# Designing a Nanobody Against Endoribonuclease YbeY: Lecture Notes

Target, endoribonuclease YbeY: MIKINFFVKSNNWSRRINKVKKIANQVMKQKNYLNFNKNINYHLNIILINDVKMKKLNLKFKQTNKTTDVLTFVSSIEDRNFKQNKFCDIFLSAETIKLDSSINKINFYNHFTHLLIHSFLHINGYMHKKIKDFIKMQKIEIKILNKMGIKNPYLVQ
Starting nanobody: EVQLLESGGGLVQPGGSLRLSCAASGRTSSIWAIGWFRQAPGKGREFVATIYWEVGVTYYGDSVKGRFTISRDNSKNTAYLQMNSLRAEDTAVYYCAAKTGPFSVPYDPSKYDYWGQGTQVTVSS

Here is the predicted structure of the unmutated complex.
Amino acid sequence: MIKINFFVKSNNWSRRINKVKKIANQVMKQKNYLNFNKNINYHLNIILINDVKMKKLNLKFKQTNKTTDVLTFVSSIEDRNFKQNKFCDIFLSAETIKLDSSINKINFYNHFTHLLIHSFLHINGYMHKKIKDFIKMQKIEIKILNKMGIKNPYLVQ
Amino acid sequence: EVQLLESGGGLVQPGGSLRLSCAASGRTSSIWAIGWFRQAPGKGREFVATIYWEVGVTYYGDSVKGRFTISRDNSKNTAYLQMNSLRAEDTAVYYCAAKTGPFSVPYDPSKYDYWGQGTQVTVSS
Repeated sequence: MIKINFFVKSNNWSRRINKVKKIANQVMKQKNYLNFNKNINYHLNIILINDVKMKKLNLKFKQTNKTTDVLTFVSSIEDRNFKQNKFCDIFLSAETIKLDSSINKINFYNHFTHLLIHSFLHINGYMHKKIKDFIKMQKIEIKILNKMGIKNPYLVQ
Repeated sequence: EVQLLESGGGLVQPGGSLRLSCAASGRTSSIWAIGWFRQAPGKGREFVATIYWEVGVTYYGDSVKGRFTISRDNSKNTAYLQMNSLRAEDTAVYYCAAKTGPFSVPYDPSKYDYWGQGTQVTVSS
């Protein structure tokens, strides 16, 4: 079971929420590439915020007063039926996504889609510790984005 | 380093309302979330509600959803639990708890770093 919840916590997302939900549904049509385990219940919380809130979260987490476009946190618990549950909070900042997409000359929603796929791969155990793992993760991201009509983001300079 | 003080408990008739307060002091800038848990006699701590301090995301236990509302006032470093439509099964000691640093399982009491001493809520006719 995979349950996705959306929390709109900034007006910057209010006009965007319907498109965001459609994108999440489209990404989930590609869930077989995302390595979700059928024996785990996933509770995916997509939390849509602004740079002010993102900077405050970064200060508490990384002790820096900077913004970022995405923060992802994962925890697991076993429920009373001995079934594993993964709880995943994914925080996304509209202003940072807008800035990053403008700098790289890509569509806001294409960048959002990439960040969402990236976060789901992190949730499912893909890491950046080794160059091999990073490249493998990138190849999966590119494949899914291509199936959604989005060009490879790693070829933009 | 974070101290939590609950207030607002008491005796109330079924269908009544109470508002609990959780005043935080000390190193409050490190607070990621404030949660409420309750413990009835002979039972473990049951999750009631949590609020993420900066972003305002809220989570509720199934038994209280729709009846209880968690909120916060950052200027007073205080979280509130508004309890409406109270039932006898809501009778318990209510504890507030703080998580410093990030987490993503607000329902698990073992994840919280600091705890208040509790306030008694009794719902009885």

Everything below, structures and outcomes alike, was computed from predicted complexes judged at the binding interface; nothing was measured. Residues are numbered sequentially along each chain.

## CDR2 and CDR3 over the strands

Step 1 was V55Q + S104F. In CDR2, V55 packed against the target's I49, K53, L57 and F91. In CDR3, S104 hydrogen-bonded to the target's S75 and to the backbone of S75 and F87, and packed on F87 and D89. As far as binding the target goes, V55Q + S104F was predicted to be detrimental, so the starting design remained the working design. The modelled pose shifted: Q55 now met the target's F6 and F7, while F104 only grazed F87 and D89. A likely reason is that phenylalanine cannot replace serine's hydrogen bonds, though the pair does not show which replacement did the harm.

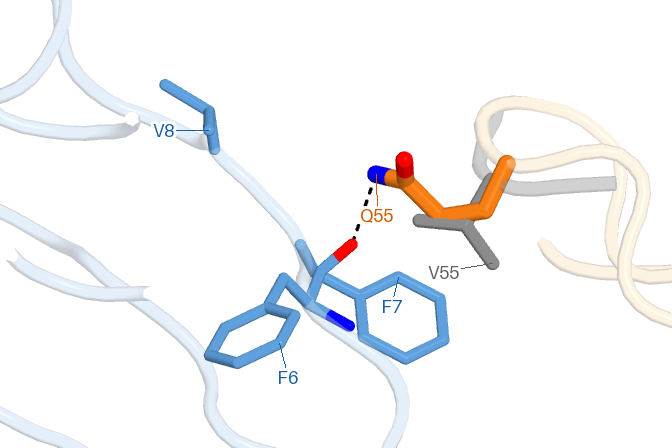
V55Q in close-up, with the old side chain gray, the new one orange and target residues F6, F7 and V8 blue; the old binder is laid onto the new pose. The close-ups each come from a single predicted structure, whose polar contacts are dashed; some don't hold up in repeat predictions, and the text doesn't count them.

Step 2 was P106W + Y107F, both in CDR3. P106 had no steady contact with the target, and Y107 packed on the target's F87. Predicted affinity for the target after P106W + Y107F was improved, and the double variant became the working design. F107 packed on both I77 and F87 of the target, while W106 lightly touched N45. Phenylalanine, lacking tyrosine's hydroxyl, probably suits this apolar spot, but the gain belongs to the pair.

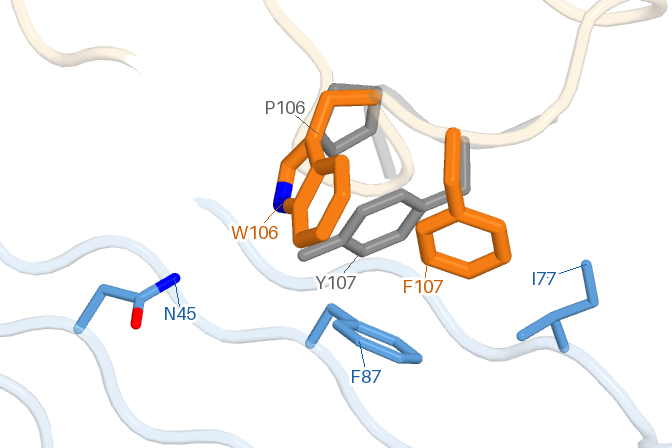
P106W and Y107F in close-up, with target residues N45, I77 and F87.

## CDR1 and position 107

Step 3 was I31K + F107I. I31, in CDR1, made a backbone hydrogen bond to the target's K60; F107 packed on the target's I77 and F87. By the model's reckoning, the I31K + F107I variant was a far weaker binder than the working design, which was kept. The prediction gave no reliable placement for the variant, so there are no new contacts to read. Lysine would bring positive charge near the target's K60, a plausible problem, but losing the aromatic ring at 107 could matter as much.

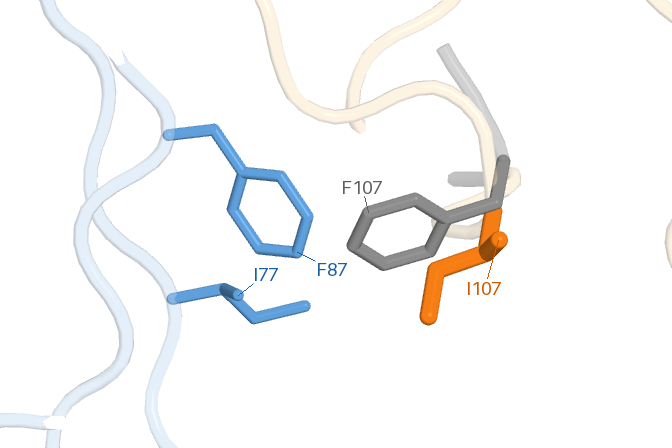
F107I in close-up, with target residues I77 and F87.

Step 4 was W32L + F107I. W32, in CDR1, packed on the target's L57, F61, F73 and F91, and F107 held its place against I77 and F87. As far as binding the target goes, W32L + F107I was predicted to be severely detrimental, and the working design stood. Again the binder could not be placed with confidence. Both replacements swapped a large aromatic side chain for a smaller aliphatic one, which probably cost packing; their shares cannot be separated.

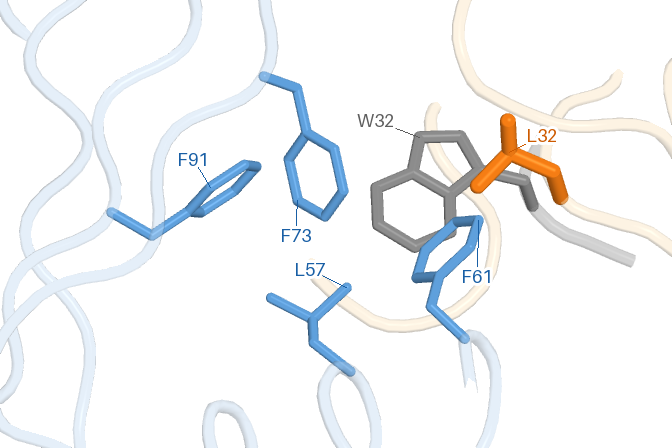
W32L in close-up, with target residues L57, F61, F73 and F91.

## Positions 106 and 107

Step 5 was W106F, a single replacement. W106 made only light contact with the target's N45. Predicted affinity for the target after W106F was reduced, and the working design was retained. F106 brushed the target's F87 instead. Nearby, the binder's S104 lost its hydrogen bonds to S75, and V105 lost its packing on F87. The smaller ring may support the loop less well, so the cost seems to lie in the neighbors more than in W106's own contact.

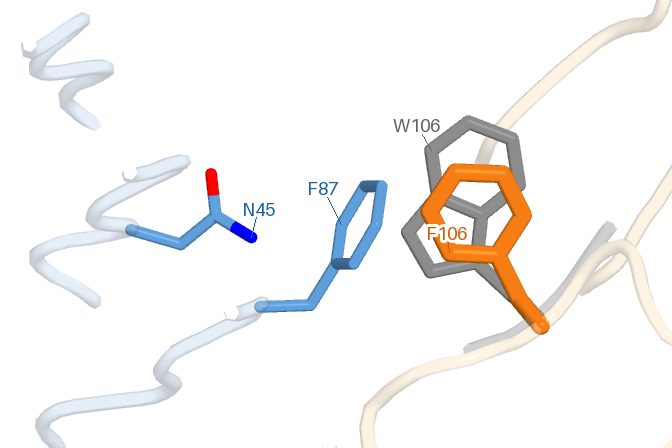
W106F in close-up, with target residues N45 and F87.

Step 6 was F107G, also alone, at the position packing on the target's I77 and F87. By the model's reckoning, the F107G variant was a far weaker binder than the working design, which carried on unchanged. G107 had no steady contact with the target, and S104 rearranged its hydrogen bonds around the target's S75 and D89. Glycine has no side chain to fill the space, the likeliest reason for the loss.

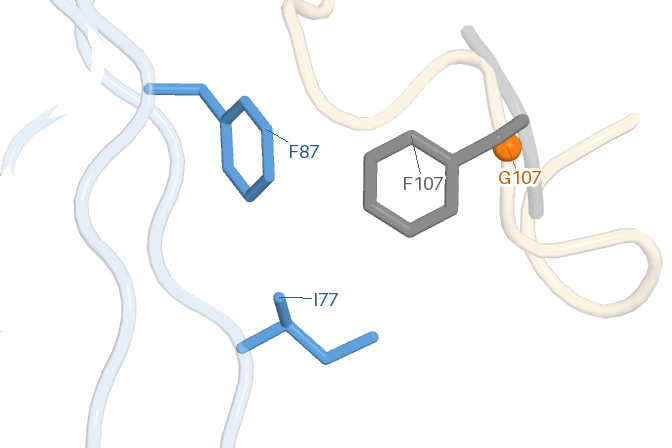
F107G in close-up, with target residues I77 and F87.

## The side facing the target's helix

Step 7 was V55I + P102G. V55 packed on the target's I49, L57 and F91; P102, in CDR3, packed on F61 and F73. As far as binding the target goes, V55I + P102G was predicted to be strongly detrimental, so the working design was kept. No dependable pose emerged. Glycine gives up proline's apolar surface and stiffness, while isoleucine is only slightly larger than valine; even so, the pair cannot assign the blame.

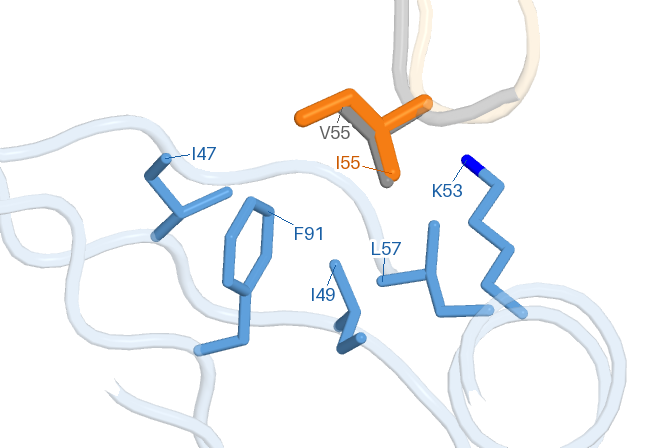
V55I in close-up, with target residues I47, I49, K53, L57 and F91; the variant is laid onto the earlier design's pose.

Step 8 was E54W + F107W. E54, in CDR2, packed on the target's K56, L57 and K60 and formed a salt bridge with K60. F107 lay on I77 and F87. Predicted affinity for the target after E54W + F107W was greatly reduced, and the working design stayed in place. The variant had no trustworthy pose. Tryptophan cannot supply the negative charge that E54 offered to the target's lysines, a plausible cost, though the bulkier ring at 107 may also have contributed.

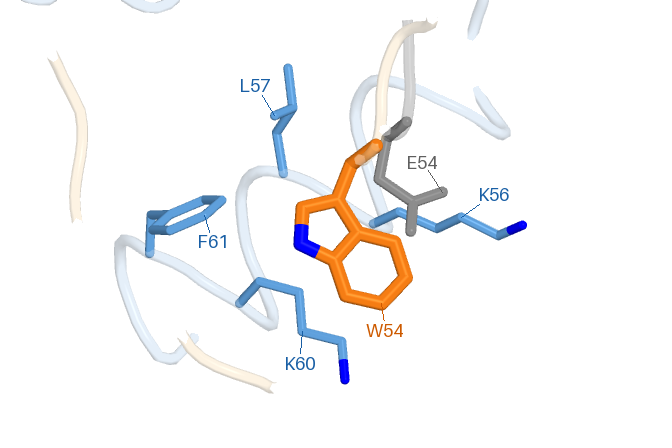
E54W in close-up, with target residues K56, L57, K60 and F61.

Step 9 was P102R on its own, replacing the proline that packed on the target's F61 and F73. By the model's reckoning, the P102R variant was a far weaker binder than the working design, which was not replaced. R102 still packed on F61 but no longer on F73, and S104 lost its packing on F87. A long, charged side chain is probably a poor substitute for a compact apolar one between two aromatic residues.

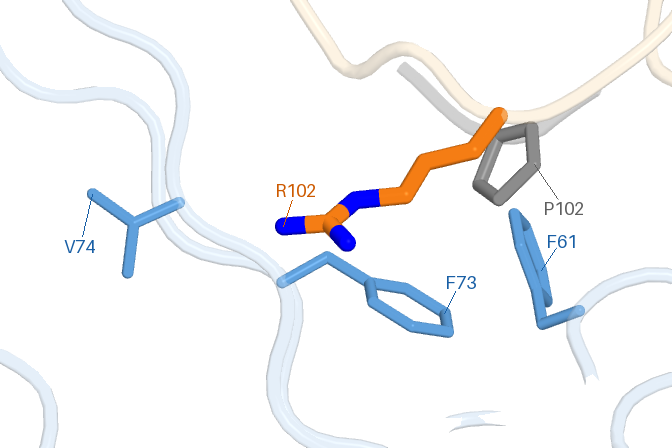
P102R in close-up, with target residues F61, F73 and V74.

## The far end of CDR3

Step 10 was K111R, another single replacement. K111 had no steady contact with the target. As far as binding the target goes, K111R was predicted to be beneficial, and it was carried forward in the new working design. The side chain of R111 hydrogen-bonded to the backbone of the target's S76, and S104 gained a backbone hydrogen bond to S75. Both lysine and arginine are positively charged, so the gain more likely reflects arginine's greater capacity for hydrogen bonding.

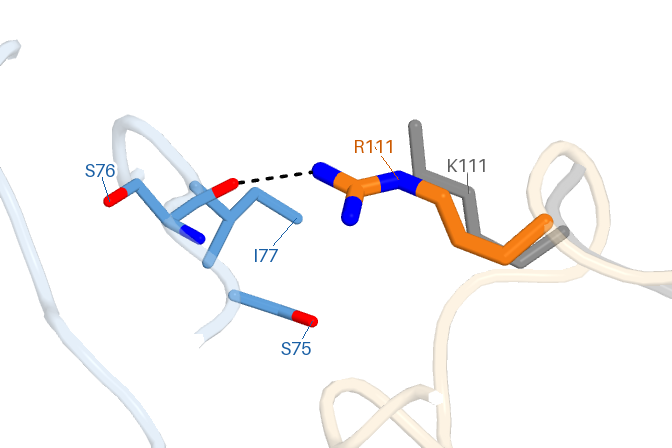
K111R in close-up, with target residues S75, S76 and I77.

## Positions 52 and 59 and their CDR3 neighbors

Step 11 was Y52V + F103L. Y52, in CDR2, hydrogen-bonded to the target's D89 and packed on D89 and F91; F103, in CDR3, only skimmed S75 and D89. Predicted affinity for the target after Y52V + F103L was about unchanged, and the working design was kept. V52 had no steady contact, while S104 exchanged its bonds to S75 for one to D89, and R111 picked up a bond to S75. These new bonds may have offset the loss of Y52's contacts.

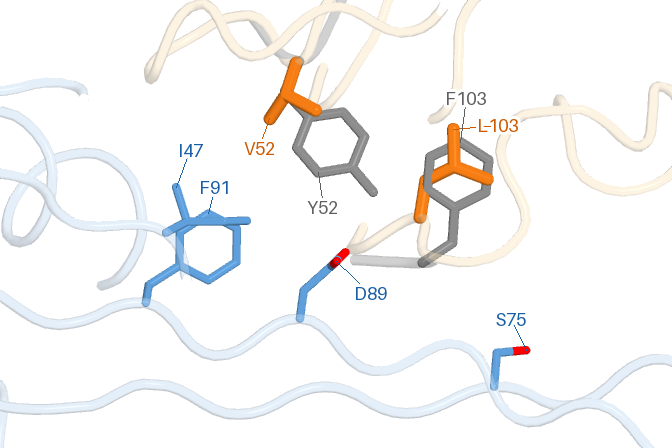
Y52V and F103L in close-up, with target residues I47, S75, D89 and F91.

Step 12 was Y52L + W106P. Y52 had the same contacts with D89 and F91, and W106 now packed on the target's F87. By the model's reckoning, the Y52L + W106P variant was a far weaker binder than the working design, which remained. L52 kept only the packing on F91, and P106 had no steady contact. Since step 11 tolerated a small aliphatic residue at 52, the loss of tryptophan is the likelier culprit, though this is not proven.

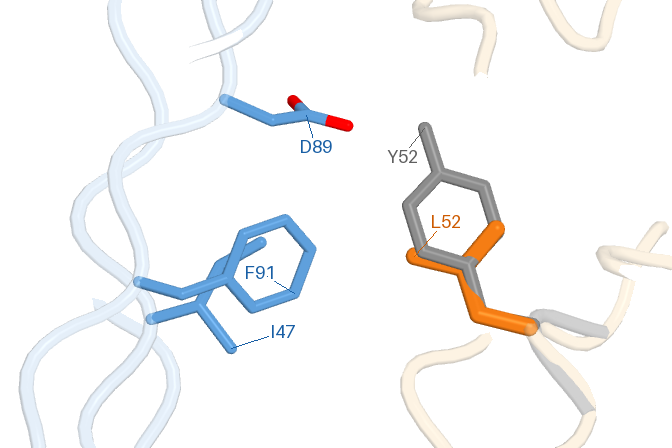
Y52L in close-up, with target residues I47, D89 and F91.

Step 13 was Y59K + V105A. Y59, in CDR2, packed on the target's F7 and hydrogen-bonded to N45; V105, in CDR3, packed on S75, I77 and F87. As far as binding the target goes, Y59K + V105A was predicted to be highly detrimental, and the working design was retained. K59 kept F7 but lost the bond to N45, while A105 reached only I77. Alanine's smaller side chain probably leaves apolar surface uncovered, but the two effects cannot be divided.

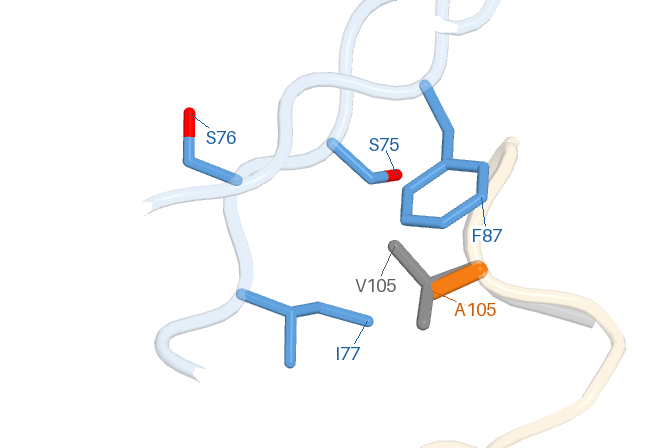
V105A in close-up, with target residues S75, S76, I77 and F87.

Step 14 was V55G + V105L. V55 packed on the target's I49, L57 and F91, and V105 on S75, I77 and F87. Predicted affinity for the target after V55G + V105L was much reduced, leaving the working design as it was. The model could not settle on a pose. Glycine removes the apolar side chain at 55, a likely cost; whether leucine at 105 hurt as well is unresolved.

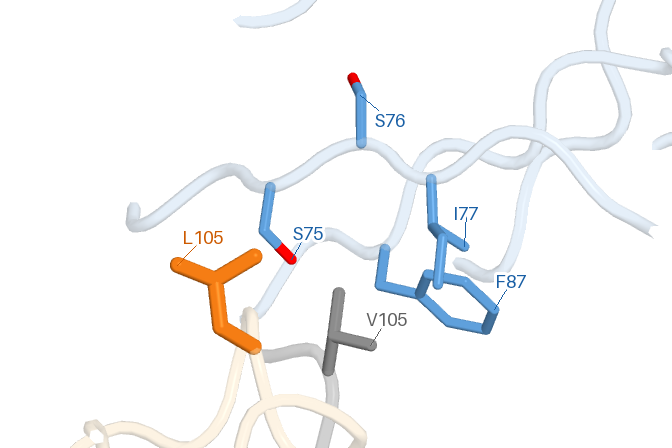
V105L in close-up, with target residues S75, S76, I77 and F87.

Step 15 was Y52F + W106Y. Y52 bonded to the target's D89 and packed on D89 and F91, and W106 packed on F87. By the model's reckoning, the Y52F + W106Y variant was a far weaker binder than the working design, which was kept. F52 and Y106 only grazed D89 and F87 respectively, and S104 gave up its bonds to S75 for one to D89. Phenylalanine lacks the hydroxyl needed for Y52's side-chain bond, but the smaller ring at 106 may matter more.

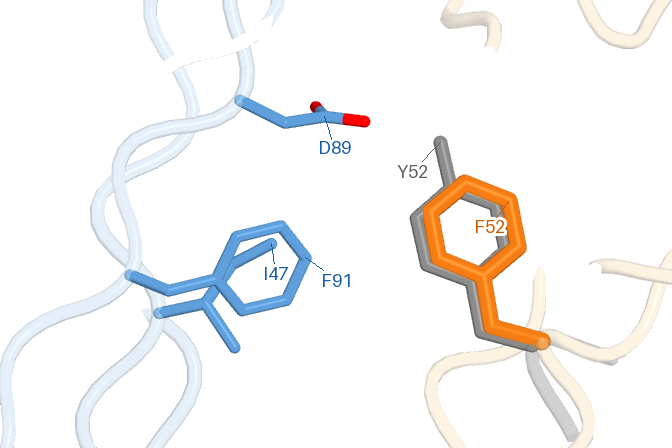
Y52F in close-up, with target residues I47, D89 and F91.

## The CDR1 edge and position 104

Step 16 was S29I + S104T. S29, in CDR1, made a backbone hydrogen bond to the target's K60. S104 bonded to S75 and to the backbone of S75 and F87, and packed on F87. As far as binding the target goes, S29I + S104T was predicted to be beneficial, and it became the working design. I29 merely grazed K60, while T104 kept its side-chain bonds and packed on F73, F87 and D89. Threonine keeps serine's hydroxyl and adds a methyl group, a plausible source of the gain, although S29I was not tested alone.

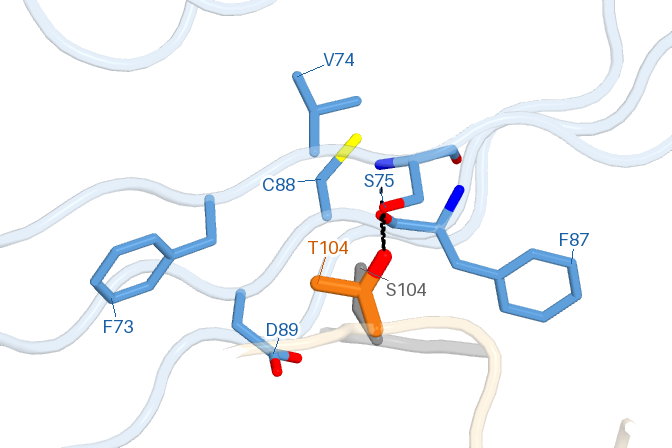
S104T in close-up, with target residues F73, V74, S75, F87, C88 and D89.

The best design overall is this last one, carrying S29I, S104T, P106W, Y107F and K111R, and it is predicted to bind far better than the start.

Final design: EVQLLESGGGLVQPGGSLRLSCAASGRTISIWAIGWFRQAPGKGREFVATIYWEVGVTYYGDSVKGRFTISRDNSKNTAYLQMNSLRAEDTAVYYCAAKTGPFTVWFDPSRYDYWGQGTQVTVSS

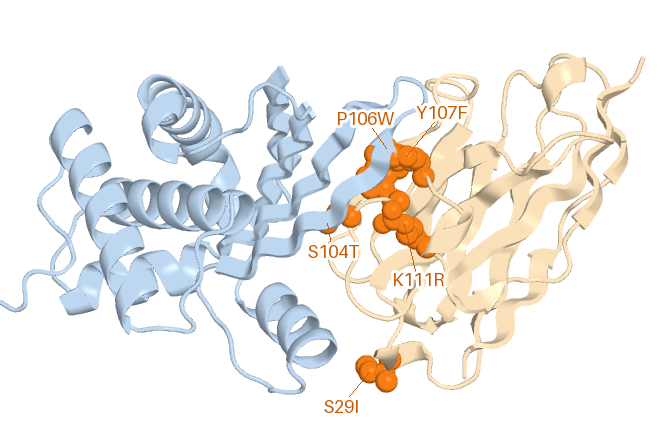
The whole final complex, with the target pale blue, the binder pale orange and the side chains that differ from the start as orange spheres.

## What this target wants from a binder

The predictions favor apolar and aromatic side chains over the target's greasy surface, with a few well-placed polar groups. The clearest evidence comes from single replacements: position 107 needs a side chain that fills the space by I77 and F87, 102 should stay proline rather than arginine beside F61 and F73, 106 favors tryptophan over phenylalanine, and 111 favors arginine over lysine.

Other lessons are less certain because edits came together. At 104, a small side chain with a hydroxyl fits best, with threonine in the best design and phenylalanine in a losing pair. Valine looks right at 55 and 105, as every pair that changed either one lost. W32, Y59 and a negative charge at 54, facing the target's lysines, also seem worth keeping. Position 52 is more forgiving: valine there cost little alongside F103L.

What to avoid, on these predictions, is glycine or a shrunken side chain where the binder fills apolar space, and added positive charge near the target's K56 and K60.